Changes to a nanobody against a Flavobacterium DUF306 domain-containing protein

Target sequence: MKRILTLGAIGLIALFESCGTAKSGPAIDILTDTNWQLTTINGKAADSTNYNSGLPVAYFSTDNKITGNGGCNRYNGSYNINDEGGINISQMASTKMFCPGNGESDYLKALESADGASVEKDKLVLLKGIEEVLVFKPKK

Starting nanobody (residues numbered sequentially): QVQLQESGGGLVQAGGSLRLSCAVSGITLSDYSMYWYRQAPGKQRELVAIIFISGLKRYADSAKGRFTISRDNTKNTVYLQMDNLKPEDTAVYYCNAKRGSLDYWGQGTQVTVSS

This is the structural model for those sequences.
């Protein structure tokens, strides 16, 4: 009697073809091609006097890293974005200079809170739910 | 001249559905982010749903899972599909188009949900 027990497990692996069918829009190419400079934080124009090292900047690399200036310190972290614009930003680290005020801490807190990203050629909006927490323009 | 005209409001029983439309003229819909707001009597106007130029959709917590924003650029029209309606959804619903400093509003359509 031949053993026929080996045929049932192989078929399940072939059903993971969804890995090759993920949609990508032009928004991801725009996101990763640009240095993004902050214009609005928590509904208010970003005030440069709150950012000792200049207005915050964000750069999203194609290897899922985010880097930039938080207004005082350089920072880095990881990001993931899906085809529907859901974003997660995590594993944030920064240099440890002291600057007076809350500008950098408010920026980094808003950045890590974001769960949505709307990307246009000249505008990046990060959202928490329906609230626009950060708005950026391309840095020239 | 820019016009936003809402329609599709009315009286519906709790648990029912309505589809609101916002017909837009004088601008190209795909160049604007589109918003639905609502205002109940004696309350502040509140944001319900957004569709950004990018196509990203966002919903208020009160609408999430029940309401769906969409647009048809060929008809220059934005929609709000409202399912499983509740009495607290009773309000005037407004369509809004934004681009930079440009900010256009419709006149609103009444939605009344009876228990």
């Amino acid at each position: 009697m031949k053993r026929i027990l080996t045929l049932g497990a192989i078929g399940l692996i072939a059903l993971f073809e969804s890995c090759g069918t993920a949609k990508s829009g032009p928004a991801i190419d725009i996101l990763t091609d640009t240095n993004w400079q902050l214009t609005t934080i928590n509904g208010k124009a970003a005030d440069s006097t709150n950012y000792n090292s200049g207005l915050p900047v964000a750069y999203f690399s194609t290897d899922n890293k985010i880097t930039g200036n938080g207004g005082c310190n350089r920072y880095n972290g990881s990001y993931n974005i899906n085809d529907e614009g859901g974003i997660n930003i995590s594993q944030m680290a920064s240099t440890k200079m002291f600057c007076p005020g809350n500008g950098e801490s408010d920026y980094l807190k808003a950045l890590e809170s974001a769960d949505g990203a709307s990307v246009e050629k000249d505008k990046l909006v990060l959202l928490k739910g329906i609230e626009e927490v950060l708005v950026f323009k391309p840095k020239k | 001249q820019v016009q936003l005209q809402e329609s599709g409001g009315g009286l519906v029983q709790a648990g029912g559905s309505l589809r609101l439309s916002c017909a837009v003229s004088g601008i190209t819909l795909s160049d604007y982010s589109m918003y639905w707001y609502r205002q109940a009597p004696g309350k502040q106007r509140e944001l319900v749903a957004i569709i950004f130029i990018s196509g990203l959709k966002r919903y208020a917590d009160s609408a999430k899972g029940r309401f769906t924003i969409s647009r048809d650029n060929t008809k220059n029209t934005v929609y709000l599909q409202m399912d499983n309606l509740k009495p607290e959804d009773t309000a005037v619903y407004y369509c809004n188009a934004k681009r930079g400093s440009l900010d256009y509003w419709g006149q609103g359509t009444q939605v009344t949900v009876s228990s």

All structures and effects on binding described here were computed, not measured.

1. Y35F+S54K was predicted to reduce binding greatly relative to the reference, the best design so far, here the starting nanobody. In the binder, Tyr35 of CDR1 had grazed target Glu132, and Ser54 of CDR2 had hydrogen-bonded to target Ser118. The mutant removed both hydroxyls and could not be placed reliably, leaving the responsible change unknown.

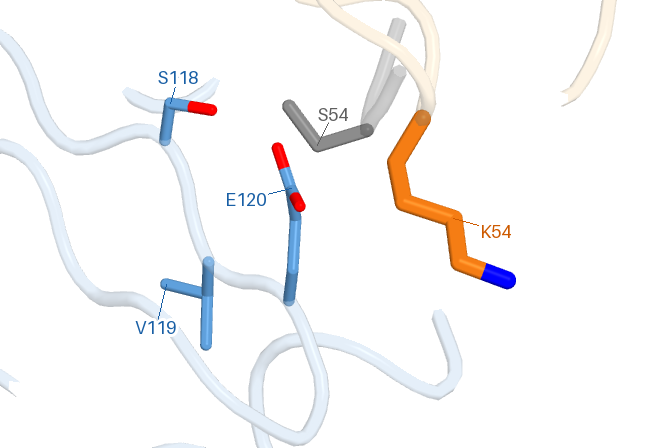
S54K (old side chain gray, new orange) overlaid on the reference pose, with target Ser118, Val119 and Glu120 in blue. These views use one predicted model apiece and draw its polar contacts as dashes; only those that persist from model to model count as bonds in the text.

2. The R58K mutant was expected to bind more weakly than the reference. Like arginine, lysine at this CDR2 position formed a salt bridge with target Asp115 and touched Ile130. However, the pose shifted: binder Leu56 gained a backbone hydrogen bond with target Glu84, while binder Ser54 lost its hold on Ser118. Positive charge alone apparently did not preserve the fit.

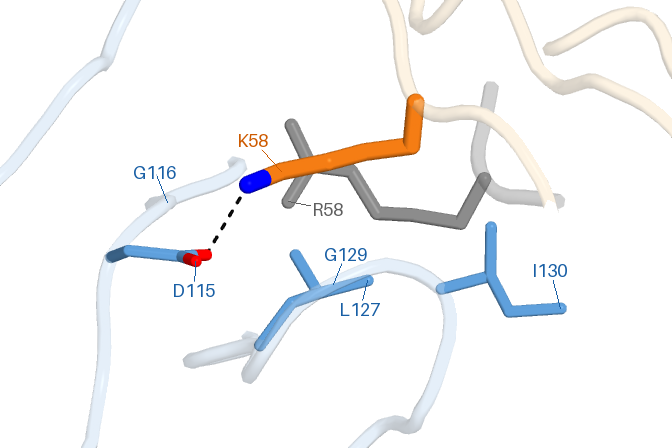
R58K with target Asp115, Gly129 and Ile130.

3. The predicted affinity of S33L+Y35K trailed that of the reference by a wide margin. These CDR1 residues had only brushed target Glu120 and Glu132, respectively. Lysine might seem a natural partner for glutamate, but no dependable pose emerged, and the light original contacts did not explain the loss.

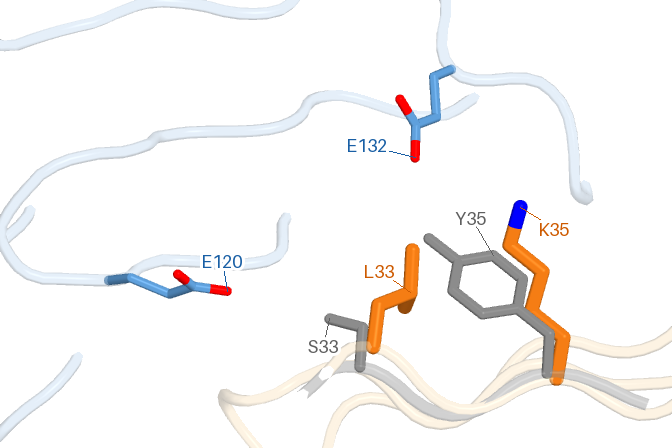
S33L+Y35K with target Glu120 and Glu132.

4. S54D+Y59H seemed to enhance modelled affinity greatly. Binder Asp54 kept the hydrogen bond to target Ser118 and added one to the backbone of Val119, plausibly because a carboxylate can accept hydrogen bonds through two oxygens. Binder Phe52 gained packing against target Val125 and Glu132, while His59, like the tyrosine before it, scarcely reached Ile130. Both changes entered the reference.

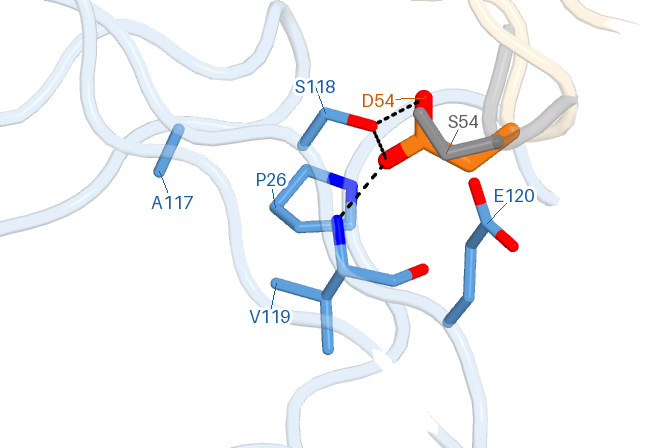
S54D with target Ser118, Val119 and Glu120.

5. For predicted binding, I50V+F52H was strongly detrimental. In CDR2, Ile50 had rested on target Ile130, and Phe52 on Ser118, Val125, Leu127 and Glu132. The mutant had no trustworthy pose. A shorter side chain and a more polar ring could each have weakened this largely hydrophobic patch.

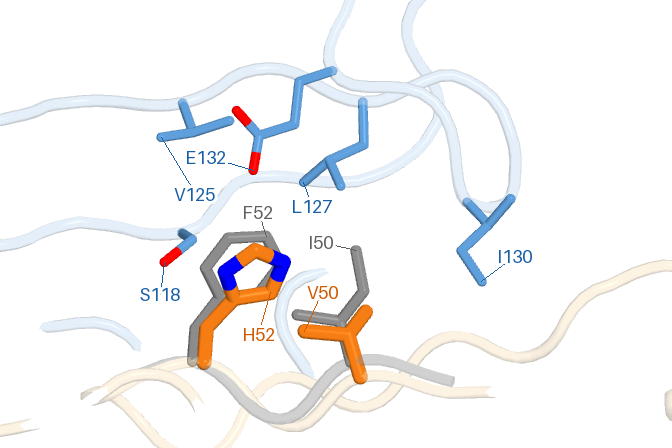
I50V+F52H with target Val125, Leu127 and Ile130.

6. The modelled interaction of I53Q+R58L lost much strength against the reference. Binder Ile53 had lain against target Glu120, while Arg58 by now supplemented its Asp115 salt bridge with hydrogen bonds to the backbones of Asp115 and Gly129. No convincing complex was found. Leucine's side chain can make none of those polar bonds, although the glutamine may also have contributed.

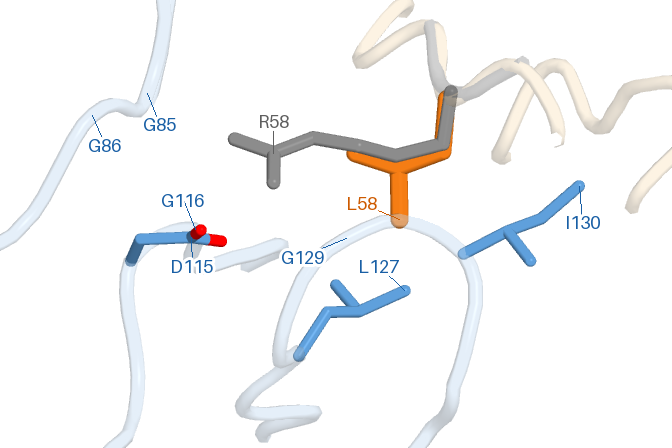
R58L overlaid on the reference pose, with target Asp115, Gly129 and Ile130.

7. L56T+R58S was predicted to reduce binding sharply. Leu56, in CDR2, had covered target Gly85, Ala117 and Ser118. Threonine made that position more polar, and serine lacked the charge and reach of binder Arg58. With the mutant's placement uncertain, their effects could not be separated.

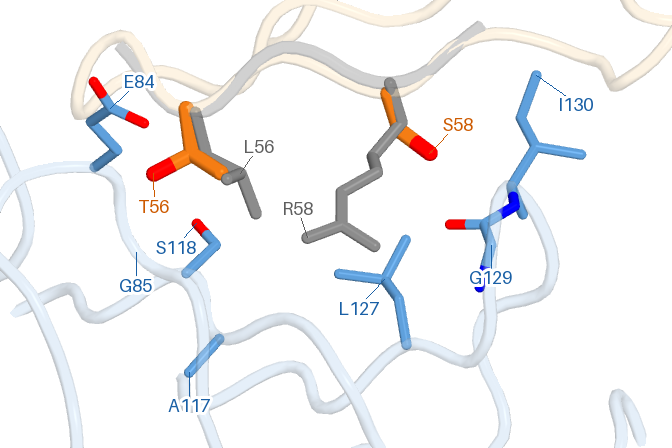
L56T+R58S overlaid on the reference pose, with target Gly85, Ala117 and Ile130.

8. The L56H+R58K mutant was expected to bind far more weakly than the reference. It put a polar ring where leucine had met target Gly85 and Ala117, and gave up arginine's branched hydrogen-bonding tip. No reliable pose resulted. R58K alone had still yielded one in the starting design, so histidine may have added to the damage.

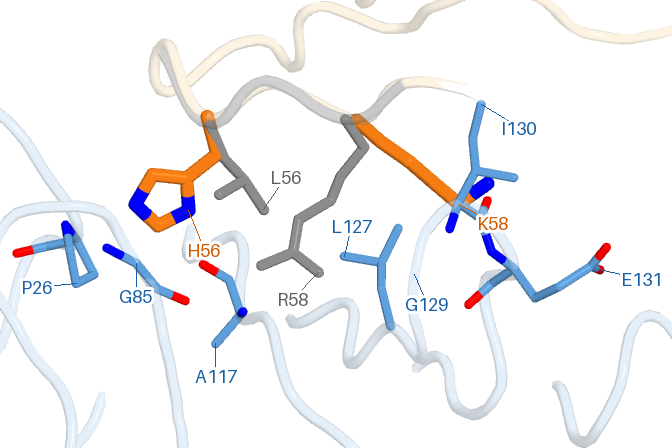
L56H+R58K overlaid on the reference pose, with target Gly85, Ala117 and Gly129.

9. The predicted affinity of S33T+I50V exceeded that of the reference. Binder Thr33 only skimmed target Glu120, as serine had, and Val50 touched Ile130 more lightly than isoleucine had, so these contacts did not explain the gain. Both changes were carried forward. Tolerance of valine here suggested that F52H had been the main problem in mutant 5.

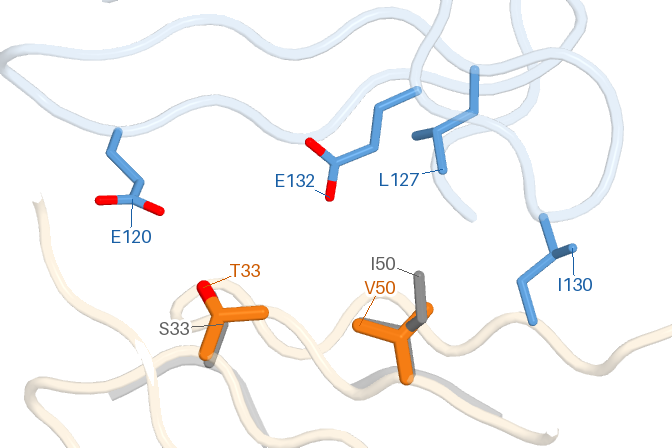
S33T+I50V with target Glu120 and Ile130.

10. F52K+I53P seemed to diminish modelled affinity severely. Lysine put a charge where the binder's phenyl ring had met target Val125 and Leu127. Proline replaced the side chain touching target Glu120 and would constrain the CDR2 backbone. Either could explain why no credible pose was found.

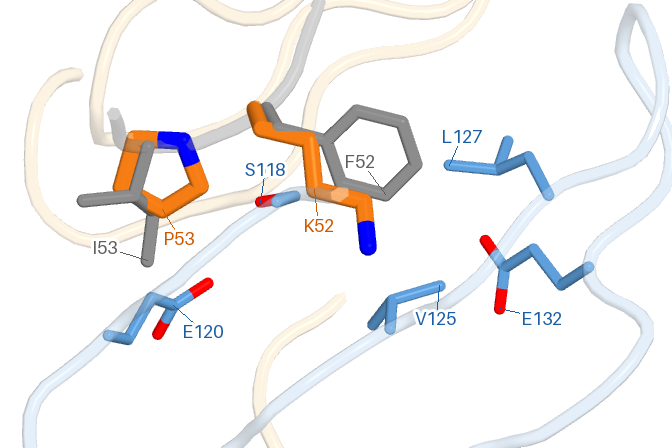
F52K+I53P overlaid on the reference pose, with target Glu120, Val125 and Leu127.

11. For predicted binding, F52Q was detrimental. Binder Gln52 kept contact with target Ser118 and hydrogen-bonded to Glu132, and Asp54 gained a backbone hydrogen bond to target Glu120. The packing against Val125 and Leu127, however, disappeared. This single change suggested that covering those hydrophobic side chains was worth more than the added polar bonds.

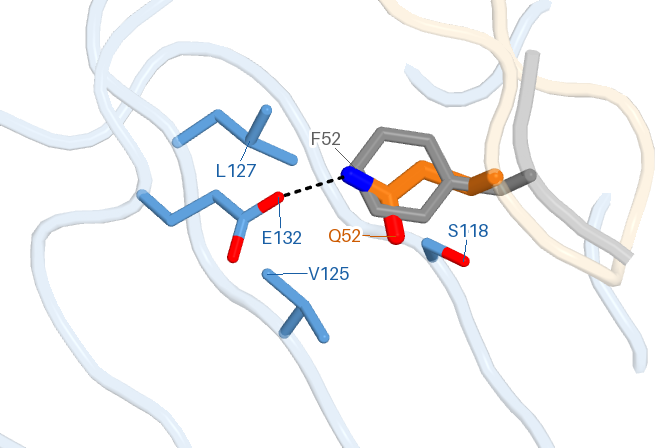
F52Q with target Val125, Leu127 and Glu132.

12. The modelled interaction of F52Y+R58L was much weaker than that of the reference. Tyrosine kept the ring that had faced target Val125 and Leu127 but added a hydroxyl, while leucine again removed the charge paired with Asp115. The pose was unresolved, as in the earlier mutant containing R58L, so this said little about tyrosine itself.

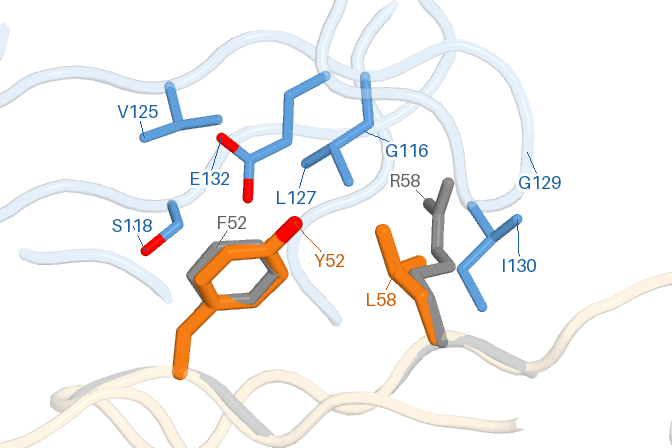
F52Y+R58L overlaid on the reference pose, with target Val125, Leu127 and Gly129.

13. R58K, made on the updated reference, was again predicted to reduce binding. Lysine retained the salt bridge to target Asp115 and added contact with Leu127, but lost the hydrogen bonds to the Asp115 and Gly129 backbones. Binder Tyr35 and Phe52 also lost a hydrogen bond and packing, respectively, with target Glu132. Arginine's broad guanidinium group probably suited this site because it could engage several acceptors at once.

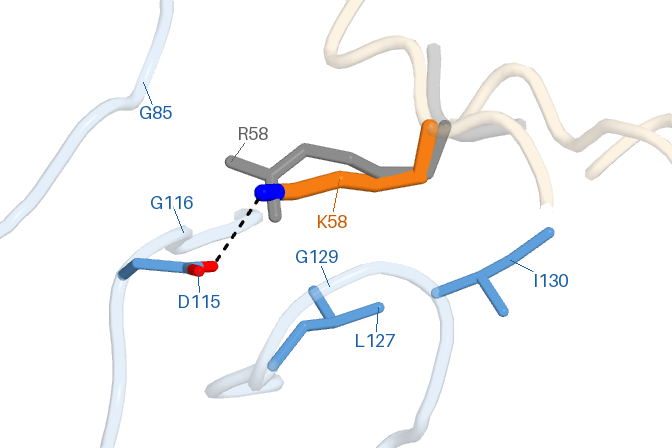
R58K with target Asp115, Leu127 and Gly129.

14. The D54S mutant was expected to bind more weakly than the reference. The restored serine still hydrogen-bonded to target Ser118 but did not bond to the Val119 backbone. This reversal isolated position 54, supporting the idea that aspartate and its extra hydrogen bond had contributed to the gain in mutant 4.

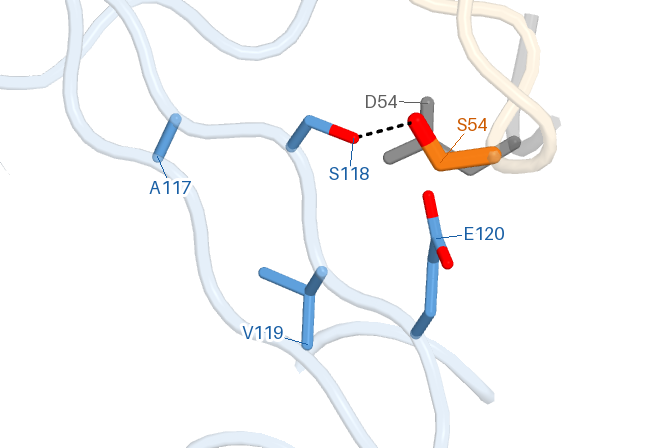
D54S with target Ser118 and Val119.

15. The predicted affinity of L56V surpassed that of the reference. Leucine had been touching target Ala117 and Ser118, whereas valine met Gly25, Pro26, Gly85 and Ser118. Binder Asp54 gained packing and a backbone-to-backbone hydrogen bond with target Gly25, although Tyr35 and Phe52 lost their bond and packing with Glu132. The shorter, still nonpolar side chain may have let the target's Gly25 loop settle against CDR2. This change was kept.

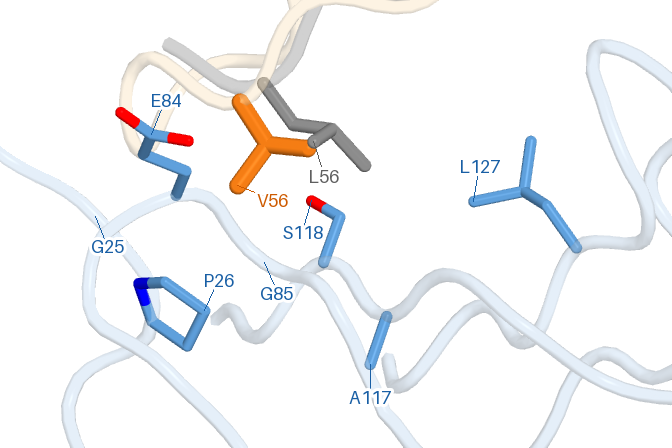
L56V with target Gly25, Pro26, Gly85 and Ser118.

16. Y35F+D54W seemed to diminish modelled affinity drastically, and the mutant could not be positioned with confidence. Binder Tyr35 had been barely in reach of target Glu132, while Asp54 had bonded to Gly25, Ser118 and Val119. Losing the carboxylate and crowding that site with tryptophan was the likelier cause, but Y35F was never tested alone.

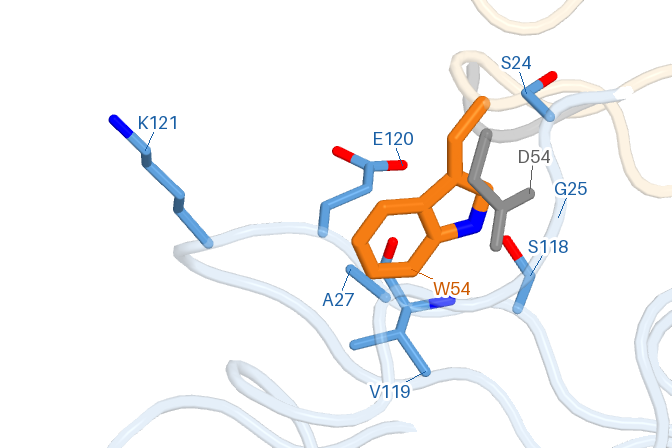
D54W overlaid on the reference pose, with target Gly25, Ser118 and Val119.

The best design overall was mutant 15, carrying S33T+I50V+S54D+L56V+Y59H. It had a confidently modelled interface and was predicted to bind far better than the starting nanobody.

Final sequence: QVQLQESGGGLVQAGGSLRLSCAVSGITLSDYTMYWYRQAPGKQRELVAVIFIDGVKRHADSAKGRFTISRDNTKNTVYLQMDNLKPEDTAVYYCNAKRGSLDYWGQGTQVTVSS

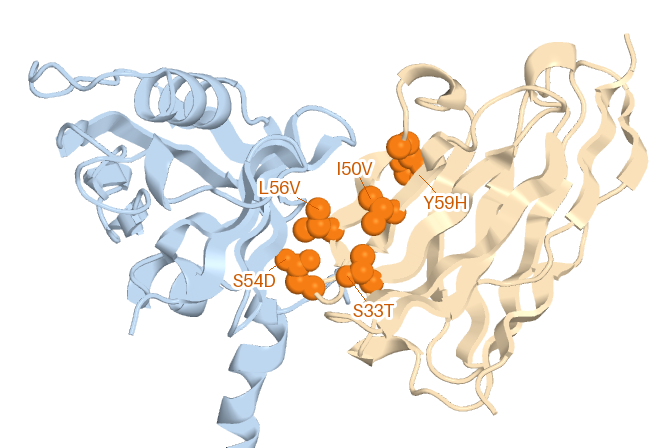
The final complex, with the target pale blue, the binder pale orange and side chains that differ from the start as orange spheres.

Against this target, the predictions favor an interface carried by CDR2. They favor phenylalanine at binder position 52 over target Val125 and Leu127, aspartate at 54 bonding to Ser118 and the Val119 backbone, compact nonpolar valine at 56 against Gly25, Pro26 and Gly85, and arginine at 58 engaging Asp115 and the Gly129 backbone. In support, binder Ile53 rests on target Glu120, while Val50 and the framework's Leu47 and Ala60 surround target Ile130.

The clearest things to avoid are glutamine at 52, serine at 54 and even the conservative lysine at 58, each predicted to weaken binding on its own. Histidine or lysine at 52, long or bulky residues at 54, polar residues at 56, uncharged residues at 58 and replacements of Tyr35 or Ile53 also look unfavorable, though they were tested only alongside a second change.